A helical protein surface offers a binder no obvious pocket. When its nonpolar side chains alternate with charged ones, the partner must cover the former without stranding the latter away from water. The Disks large homolog 5 N-terminal domain-containing protein of Peromyscus posed this problem to an 88-residue minibinder, which met it with two helices. All structures here were modeled, so every effect on binding is a prediction, not a measurement.

Target sequence: MTKLEKLTLQRQSITYERVELHGILGTYIDKDLQNRLNSFEMLKKEHKQVMLDLQKLPMEISDGVNKVKQLIEENVSYSVKRHCSPPSNVLPASGAP

Starting binder: MEEERAIFIKILKIFKRFYRRIRRLLIKLAAANPDDPEAVEFIESSRKSLKYMISLLRTMESLFGSFSPEFKEALEELIEEIEEFLKQ

Co-folded model of the target and the binder:
């Protein structure tokens, strides 16, 4: 094998190695880009779901709001009855005309 | 009394759950790609949702604040927390 033949084979080997490394690097770049795109797509889906769930917020609290309104009304009604009922028709001496 | 307090606590937990979800989403969106016009749009939508939540919290304060000072204080504390986050 001549010196020229050895140099030709070595040059070809280096060329193949460079091509393989460029392919490997391209694969890593492509995978990283895909991972970042997938993560952002997940965030967009989460955003849409959160906005839909937020529209339900008034409904989620409505049972509690209505229950508290009823309890407040019962307390006011009970107070009025007790205030106006005998046995102590509330006529404080200072309030009597 | 204790029944009303339990209901108020439940309502506050619901608001806090939504706030934490929206806050976490805002942090992730800002970190992912702050200059992307689509990300900016989602950030603005999420900030508007927090302002909507503040308006609901103030409505709850108006309806029930005089009935329960404890609930009023808790609502104001949450509103201040959300407003402080929105300044960022």

Each mutant was compared with the parent sequence, meaning the best design up to that point.

## Mutant 1: F67→L

The calculation strongly disfavored F67→L. In the parent, this ring on the binder's second helix lay against target I72. Leucine is also nonpolar but offers less surface. The mutant could not be placed reliably on the target, so the cause remained uncertain.

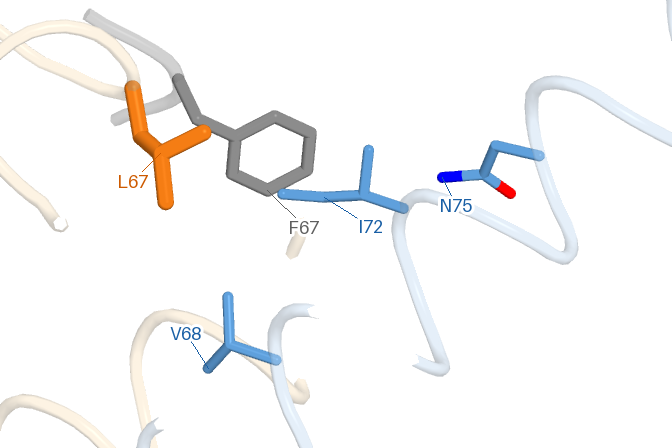
F67→L is shown near target V68, I72 and N75, with the old side chain gray, the new one orange and target residues blue. In every panel, a dashed line is a polar contact in that particular model; the discussion ignores those that don't recur across predictions.

## Mutant 2: I14→H

I14→H was predicted to be severely damaging. The isoleucine, on the first helix, had rested against target E60 and I61. No dependable pose emerged for the mutant, but a polar imidazole is plausibly a poor substitute for a hydrocarbon beside I61.

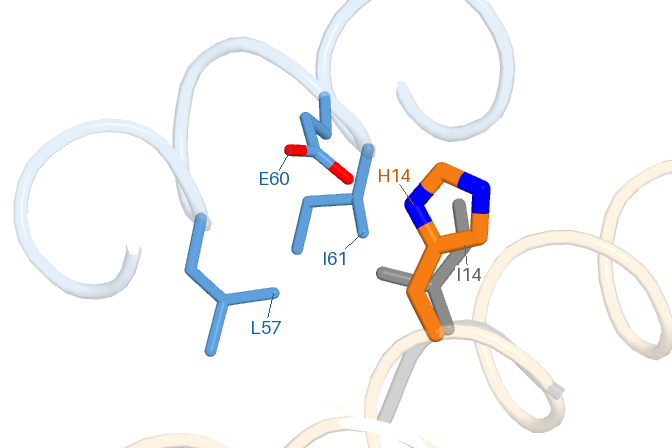
I14→H, laid onto the earlier pose, is shown with target L57, E60 and I61.

## Mutant 3: S46→V

S46→V was predicted to be advantageous and entered the parent sequence. The second-helix serine had only grazed target H47 and M51, whereas valine packed against H47, probably giving the ring a better nonpolar support. Elsewhere, binder R21 gained a salt bridge to target E46 and binder I14 reached target L57, while binder F8 left target V68.

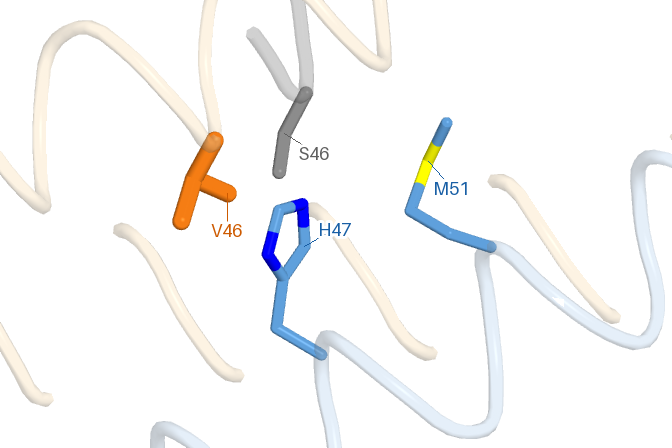
S46→V is shown beside target H47 and M51.

## Mutant 4: L56→Q

For L56→Q, the calculation was strongly unfavorable. This second-helix leucine had touched target L57 and P58, whose side chains offer an amide no hydrogen bonds. That mismatch may have mattered in this parent, although the mutant's pose was too uncertain to tell.

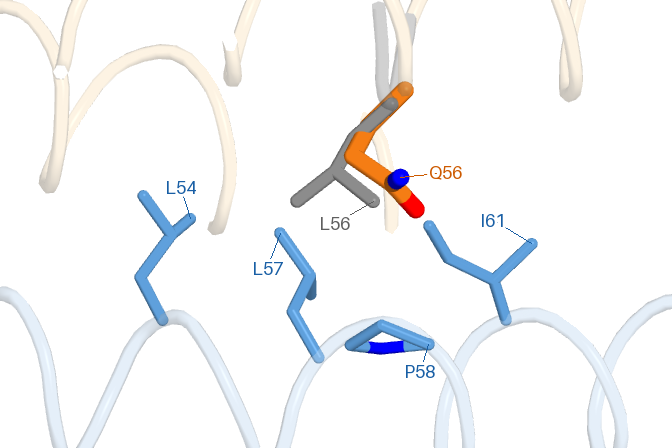
L56→Q is shown with target L54, L57, P58 and I61.

## Mutant 5: E2→D + L25→I

The calculation favored E2→D + L25→I, and both replacements were carried forward. Position 2 had no steady target contact with either acid. At position 25, on the first helix, isoleucine met target L43, E46 and H47 just as leucine had. These unchanged contacts did not explain the gain or assign it to either replacement.

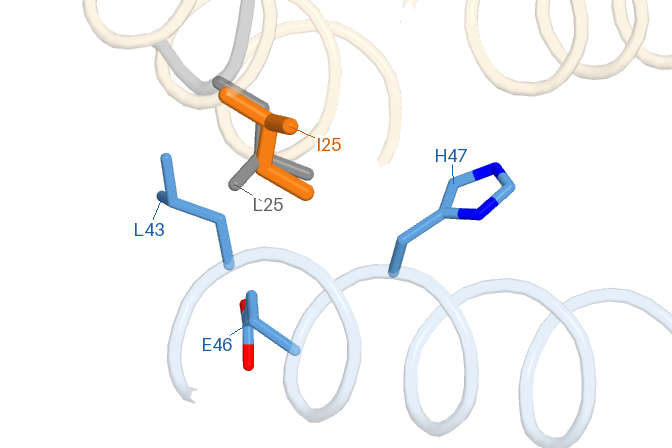
L25→I is shown against target L43, E46 and H47.

## Mutant 6: I7→Y + I14→E

Together, I7→Y + I14→E were predicted to be highly damaging. Binder I7 had fitted against target G64, K67 and V68. Tyrosine kept G64 and hydrogen-bonded to the backbone of target E60, but lost K67 and V68, and binder I11 came off target I61. Glutamate at 14 still touched target L57, putting a charge against hydrocarbon. Either replacement could have been responsible.

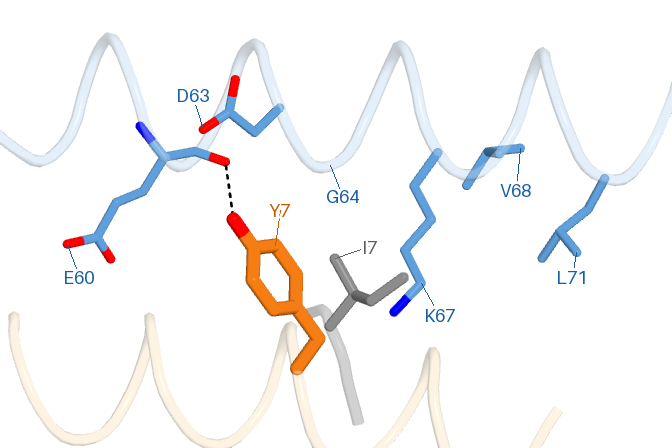
I7→Y is shown among target E60, D63, G64, K67, V68 and L71.

## Mutant 7: F67→L

Made in the updated parent, F67→L was again strongly disfavored by the calculation. Here the phenylalanine spanned target V65, V68, K69 and I72, and leucine retained only V68. The smaller side chain apparently left much of this patch uncovered in this background.

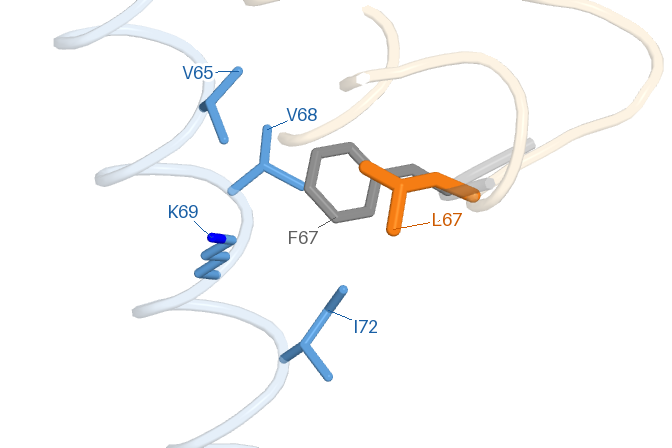
F67→L is shown facing target V65, V68, K69 and I72.

## Mutant 8: I11→T

A large predicted penalty followed I11→T. The first-helix isoleucine had packed against target I61, which threonine scarcely reached. Both side chains branch at the β-carbon, but threonine is shorter and carries a hydroxyl, suggesting that this position needed nonpolar reach as well as shape.

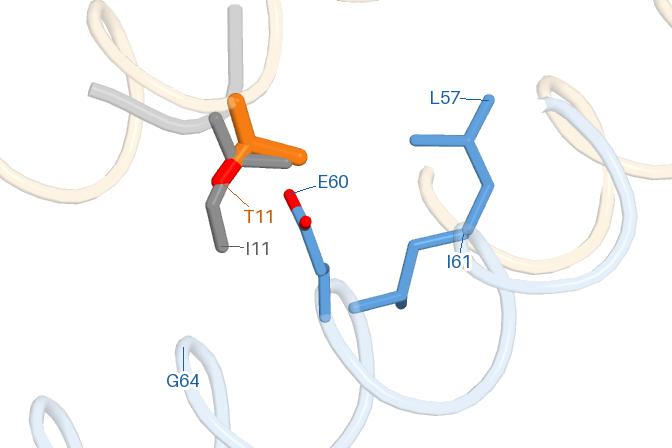
I11→T is shown near target L57, E60, I61 and G64.

## Mutant 9: E3→L + R24→K

E3→L + R24→K was strongly disfavored by the calculation. Binder E3 had leaned on target L71, yet leucine, despite its seemingly suitable chemistry, made no lasting contact. Neither arginine nor lysine at 24 engaged the target steadily. Binder Y52 also lost target L54, but these small changes hardly accounted for so large an effect.

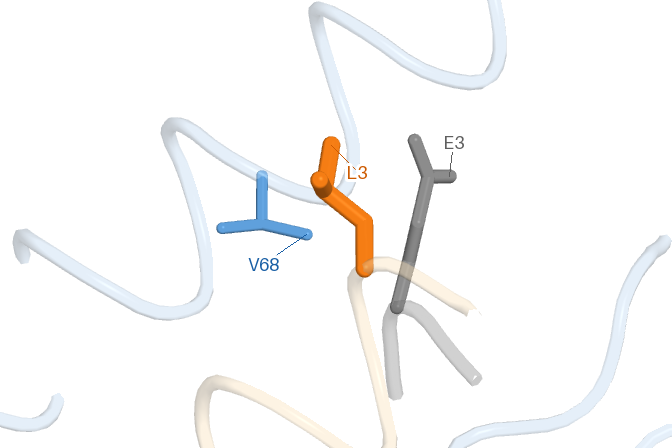
E3→L is shown near target V68, with the old binder laid onto the new pose.

## Mutant 10: F18→L + E61→K

F18→L + E61→K was predicted to be advantageous, and the pair joined the parent sequence. On the first helix, leucine kept the phenylalanine's contacts with target D53 and L54 but exchanged L57 for V50. Binder L56 shifted from target L57 to L54. Position 61 had no steady contact before or after. A closer fit at 18 was plausible, though the charge reversal at 61 could also have contributed.

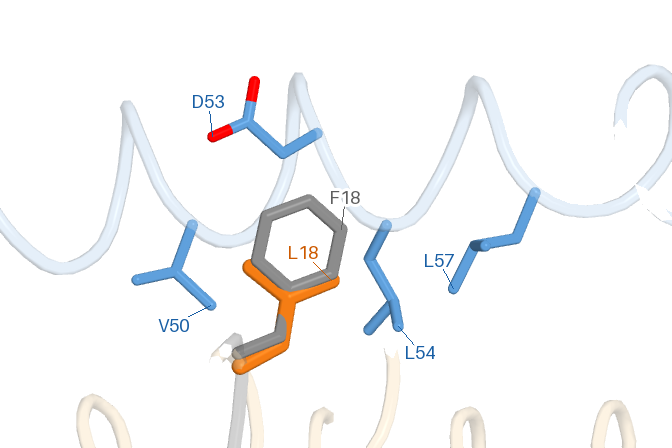
F18→L is shown with target V50, D53, L54 and L57.

## Mutant 11: A6→E + L63→E

A6→E + L63→E was predicted to be tolerated, but with no gain it was not kept. Position 6 stayed clear of the target. Glutamate at 63, on the second helix, touched target V65 as leucine had, perhaps using its methylene groups while its charge remained in water.

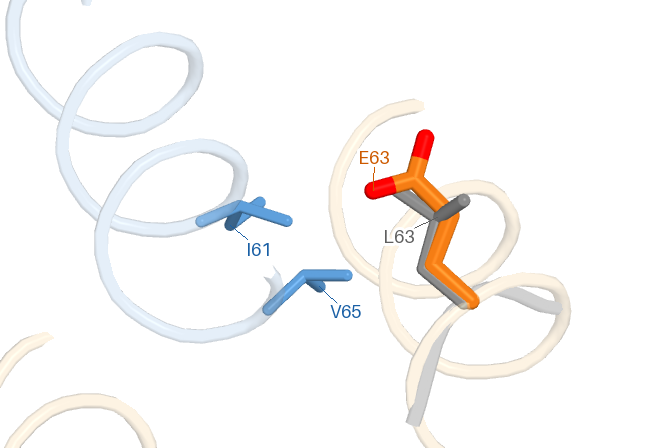
L63→E is shown beside target I61 and V65.

## Mutant 12: A32→L + F67→L

The calculation was indifferent to A32→L + F67→L, and the parent stood. Leucine at loop position 32 reached target S39, where alanine had made no steady contact. Leucine at 67 lost target V65 but this time held V68, K69 and I72. That fuller coverage may explain the milder outcome, though the newer parent and the accompanying replacement could not be separated as causes.

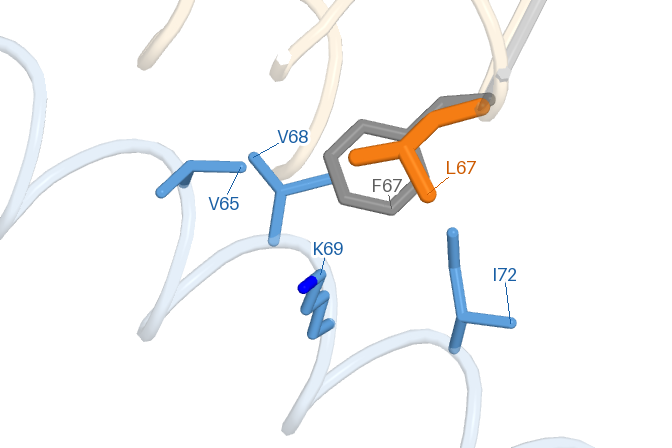
F67→L is shown with target V65, V68, K69 and I72.

## Mutant 13: A39→I + S45→N

With A39→I + S45→N, predicted binding was essentially unchanged, and neither was retained. On the second helix, isoleucine pressed on target F40, which alanine had only brushed. Asparagine, like serine, remained at the fringe of target H47. Extra nonpolar contact at this end of the site brought no evident net benefit.

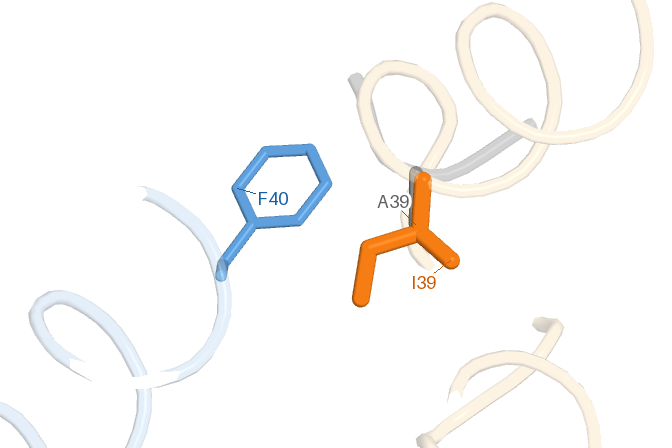
A39→I is shown next to target F40.

## Mutant 14: L56→Q

In this parent, L56→Q was predicted to be tolerated, though it was not adopted. Leucine now touched target L54 and P58, and glutamine kept P58. Leucine's shift away from target L57 since mutant 4 may have made it more dispensable. The cost of polarity here seemed to depend on the surrounding sequence.

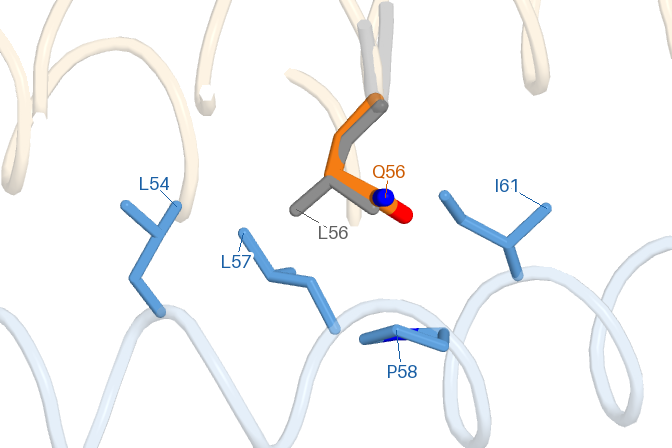
L56→Q is shown near target L54, L57, P58 and I61.

## Mutant 15: I14→L + F15→V

I14→L + F15→V came out neutral in the calculation and was set aside. Leucine preserved the contact of position 14 with target L57. Valine at 15 also kept L57 but lost target I61, while binder L56 regained L57. Unlike the earlier substitutes at 14, leucine maintained a hydrocarbon surface, which may be why it was accommodated.

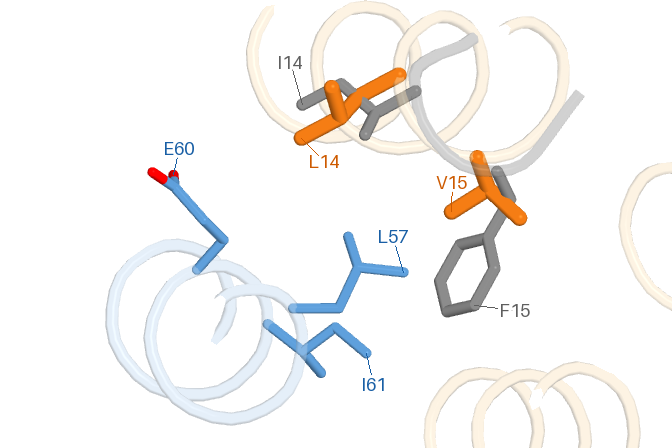
I14→L and F15→V are shown with target L57, E60 and I61.

## Mutant 16: F42→W + V46→Y

F42→W + V46→Y was predicted to be very damaging. Tryptophan kept the phenylalanine's contacts with target F40, L43, K44 and H47. Tyrosine hydrogen-bonded to H47 and extended beyond valine's reach to target V50 and M51. However, binder I25 lost its packing on H47, and binder S49 its hydrogen bond to it. The larger rings may jointly have crowded the histidine, displacing existing interactions as they added their own.

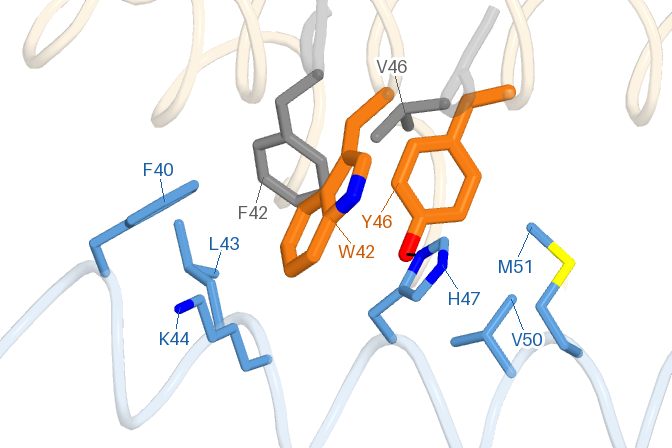
F42→W and V46→Y are shown with target F40, L43, K44, H47, V50 and M51.

## Mutant 17: I25→V + F42→I

The pair I25→V + F42→I was predicted to be tolerated, leaving the parent in place. Valine held target L43 and E46, and isoleucine held target F40 and K44. Both lost target H47, and position 42 also lost L43. Binder I22 gained contact with H47, possibly compensating. This region appeared to accept smaller side chains more readily than larger ones.

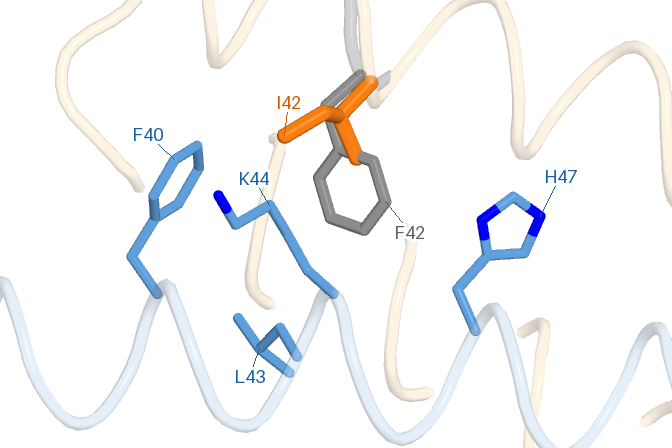
F42→I is shown beside target F40, L43, K44 and H47.

## Mutant 18: A32→L

Alone, A32→L was neither favored nor disfavored by the calculation, and it was not kept. The loop leucine again touched target S39, unlike alanine, but a small polar partner presumably offered little hydrophobic reward. This made a simple additive rescue of F67→L in mutant 12 unlikely.

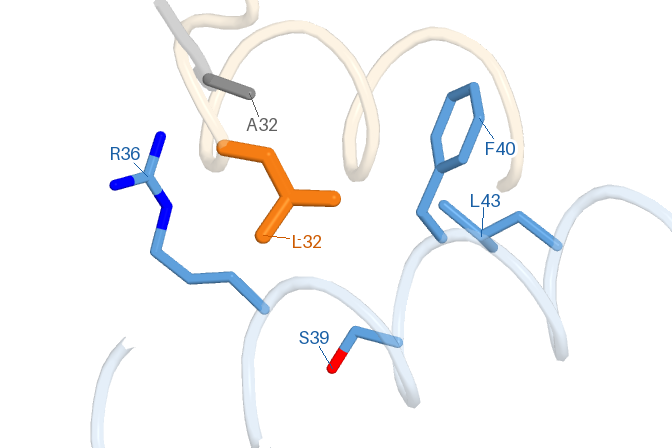
A32→L is shown near target R36, S39, F40 and L43.

## Mutant 19: I7→W + Y52→M

The calculation disfavored I7→W + Y52→M. Tryptophan kept target G64 but traded K67 and V68 for I61. Methionine, on the second helix, retained tyrosine's contact with target L54 and added M51. As in mutant 6, binder E3, E4 and I11 lost target L71, V68 and I61, respectively. The repetition suggested that a large ring at 7 unseated the first helix, although neither ring was tested alone.

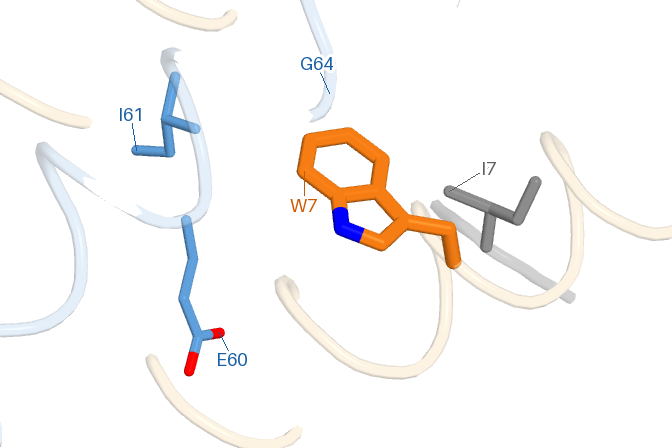
I7→W is shown with target E60, I61 and G64, the old binder laid onto the new pose.

## The resulting design

Mutant 10 was the best overall, carrying E2→D + F18→L + L25→I + S46→V + E61→K. The calculation strongly favored it over the starting binder, and its interface was modeled with confidence.

Final binder: MDEERAIFIKILKIFKRLYRRIRRILIKLAAANPDDPEAVEFIESVRKSLKYMISLLRTMKSLFGSFSPEFKEALEELIEEIEEFLKQ

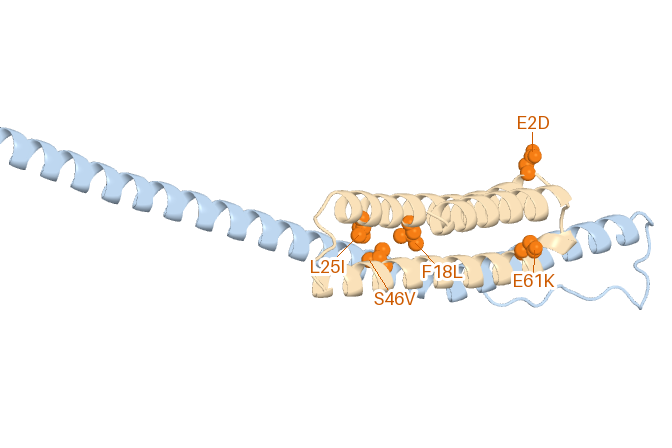
The final complex is shown with the target pale blue, the binder pale orange and side chains that differ from the start as orange spheres.

## What the target asked of a binder

The predictions favored a stripe of medium-sized nonpolar side chains along the binder's first helix: I7 over target G64 and V68, I11 on target I61, isoleucine or leucine at 14 on target L57, and L18 against target V50 and L54. Binder R21 complemented this stripe with salt bridges to target E46 and D53, as did binder E38 with target K44, though neither was varied.

Around target H47, the preferred arrangement combined binder I25, F42 and V46 with a hydrogen bond from S49. Of these, only valine at 46 was shown to be a predicted gain by itself. Toward the other end, binder F67 covered target V65, V68, K69 and I72, and was a safer choice than leucine, which was tolerated in only one setting. Binder position 56 accepted glutamine only conditionally, while 63 accepted glutamate and added bulk at 32 or 39 brought no evident gain.

The predictions argued against polar side chains at binder 11 and 14 and, on the weaker evidence of paired replacements, against large rings at 7, enlarging 42 and 46 together, or replacing E3 with leucine. They favored nonpolar side chains sized to leave neighboring contacts intact.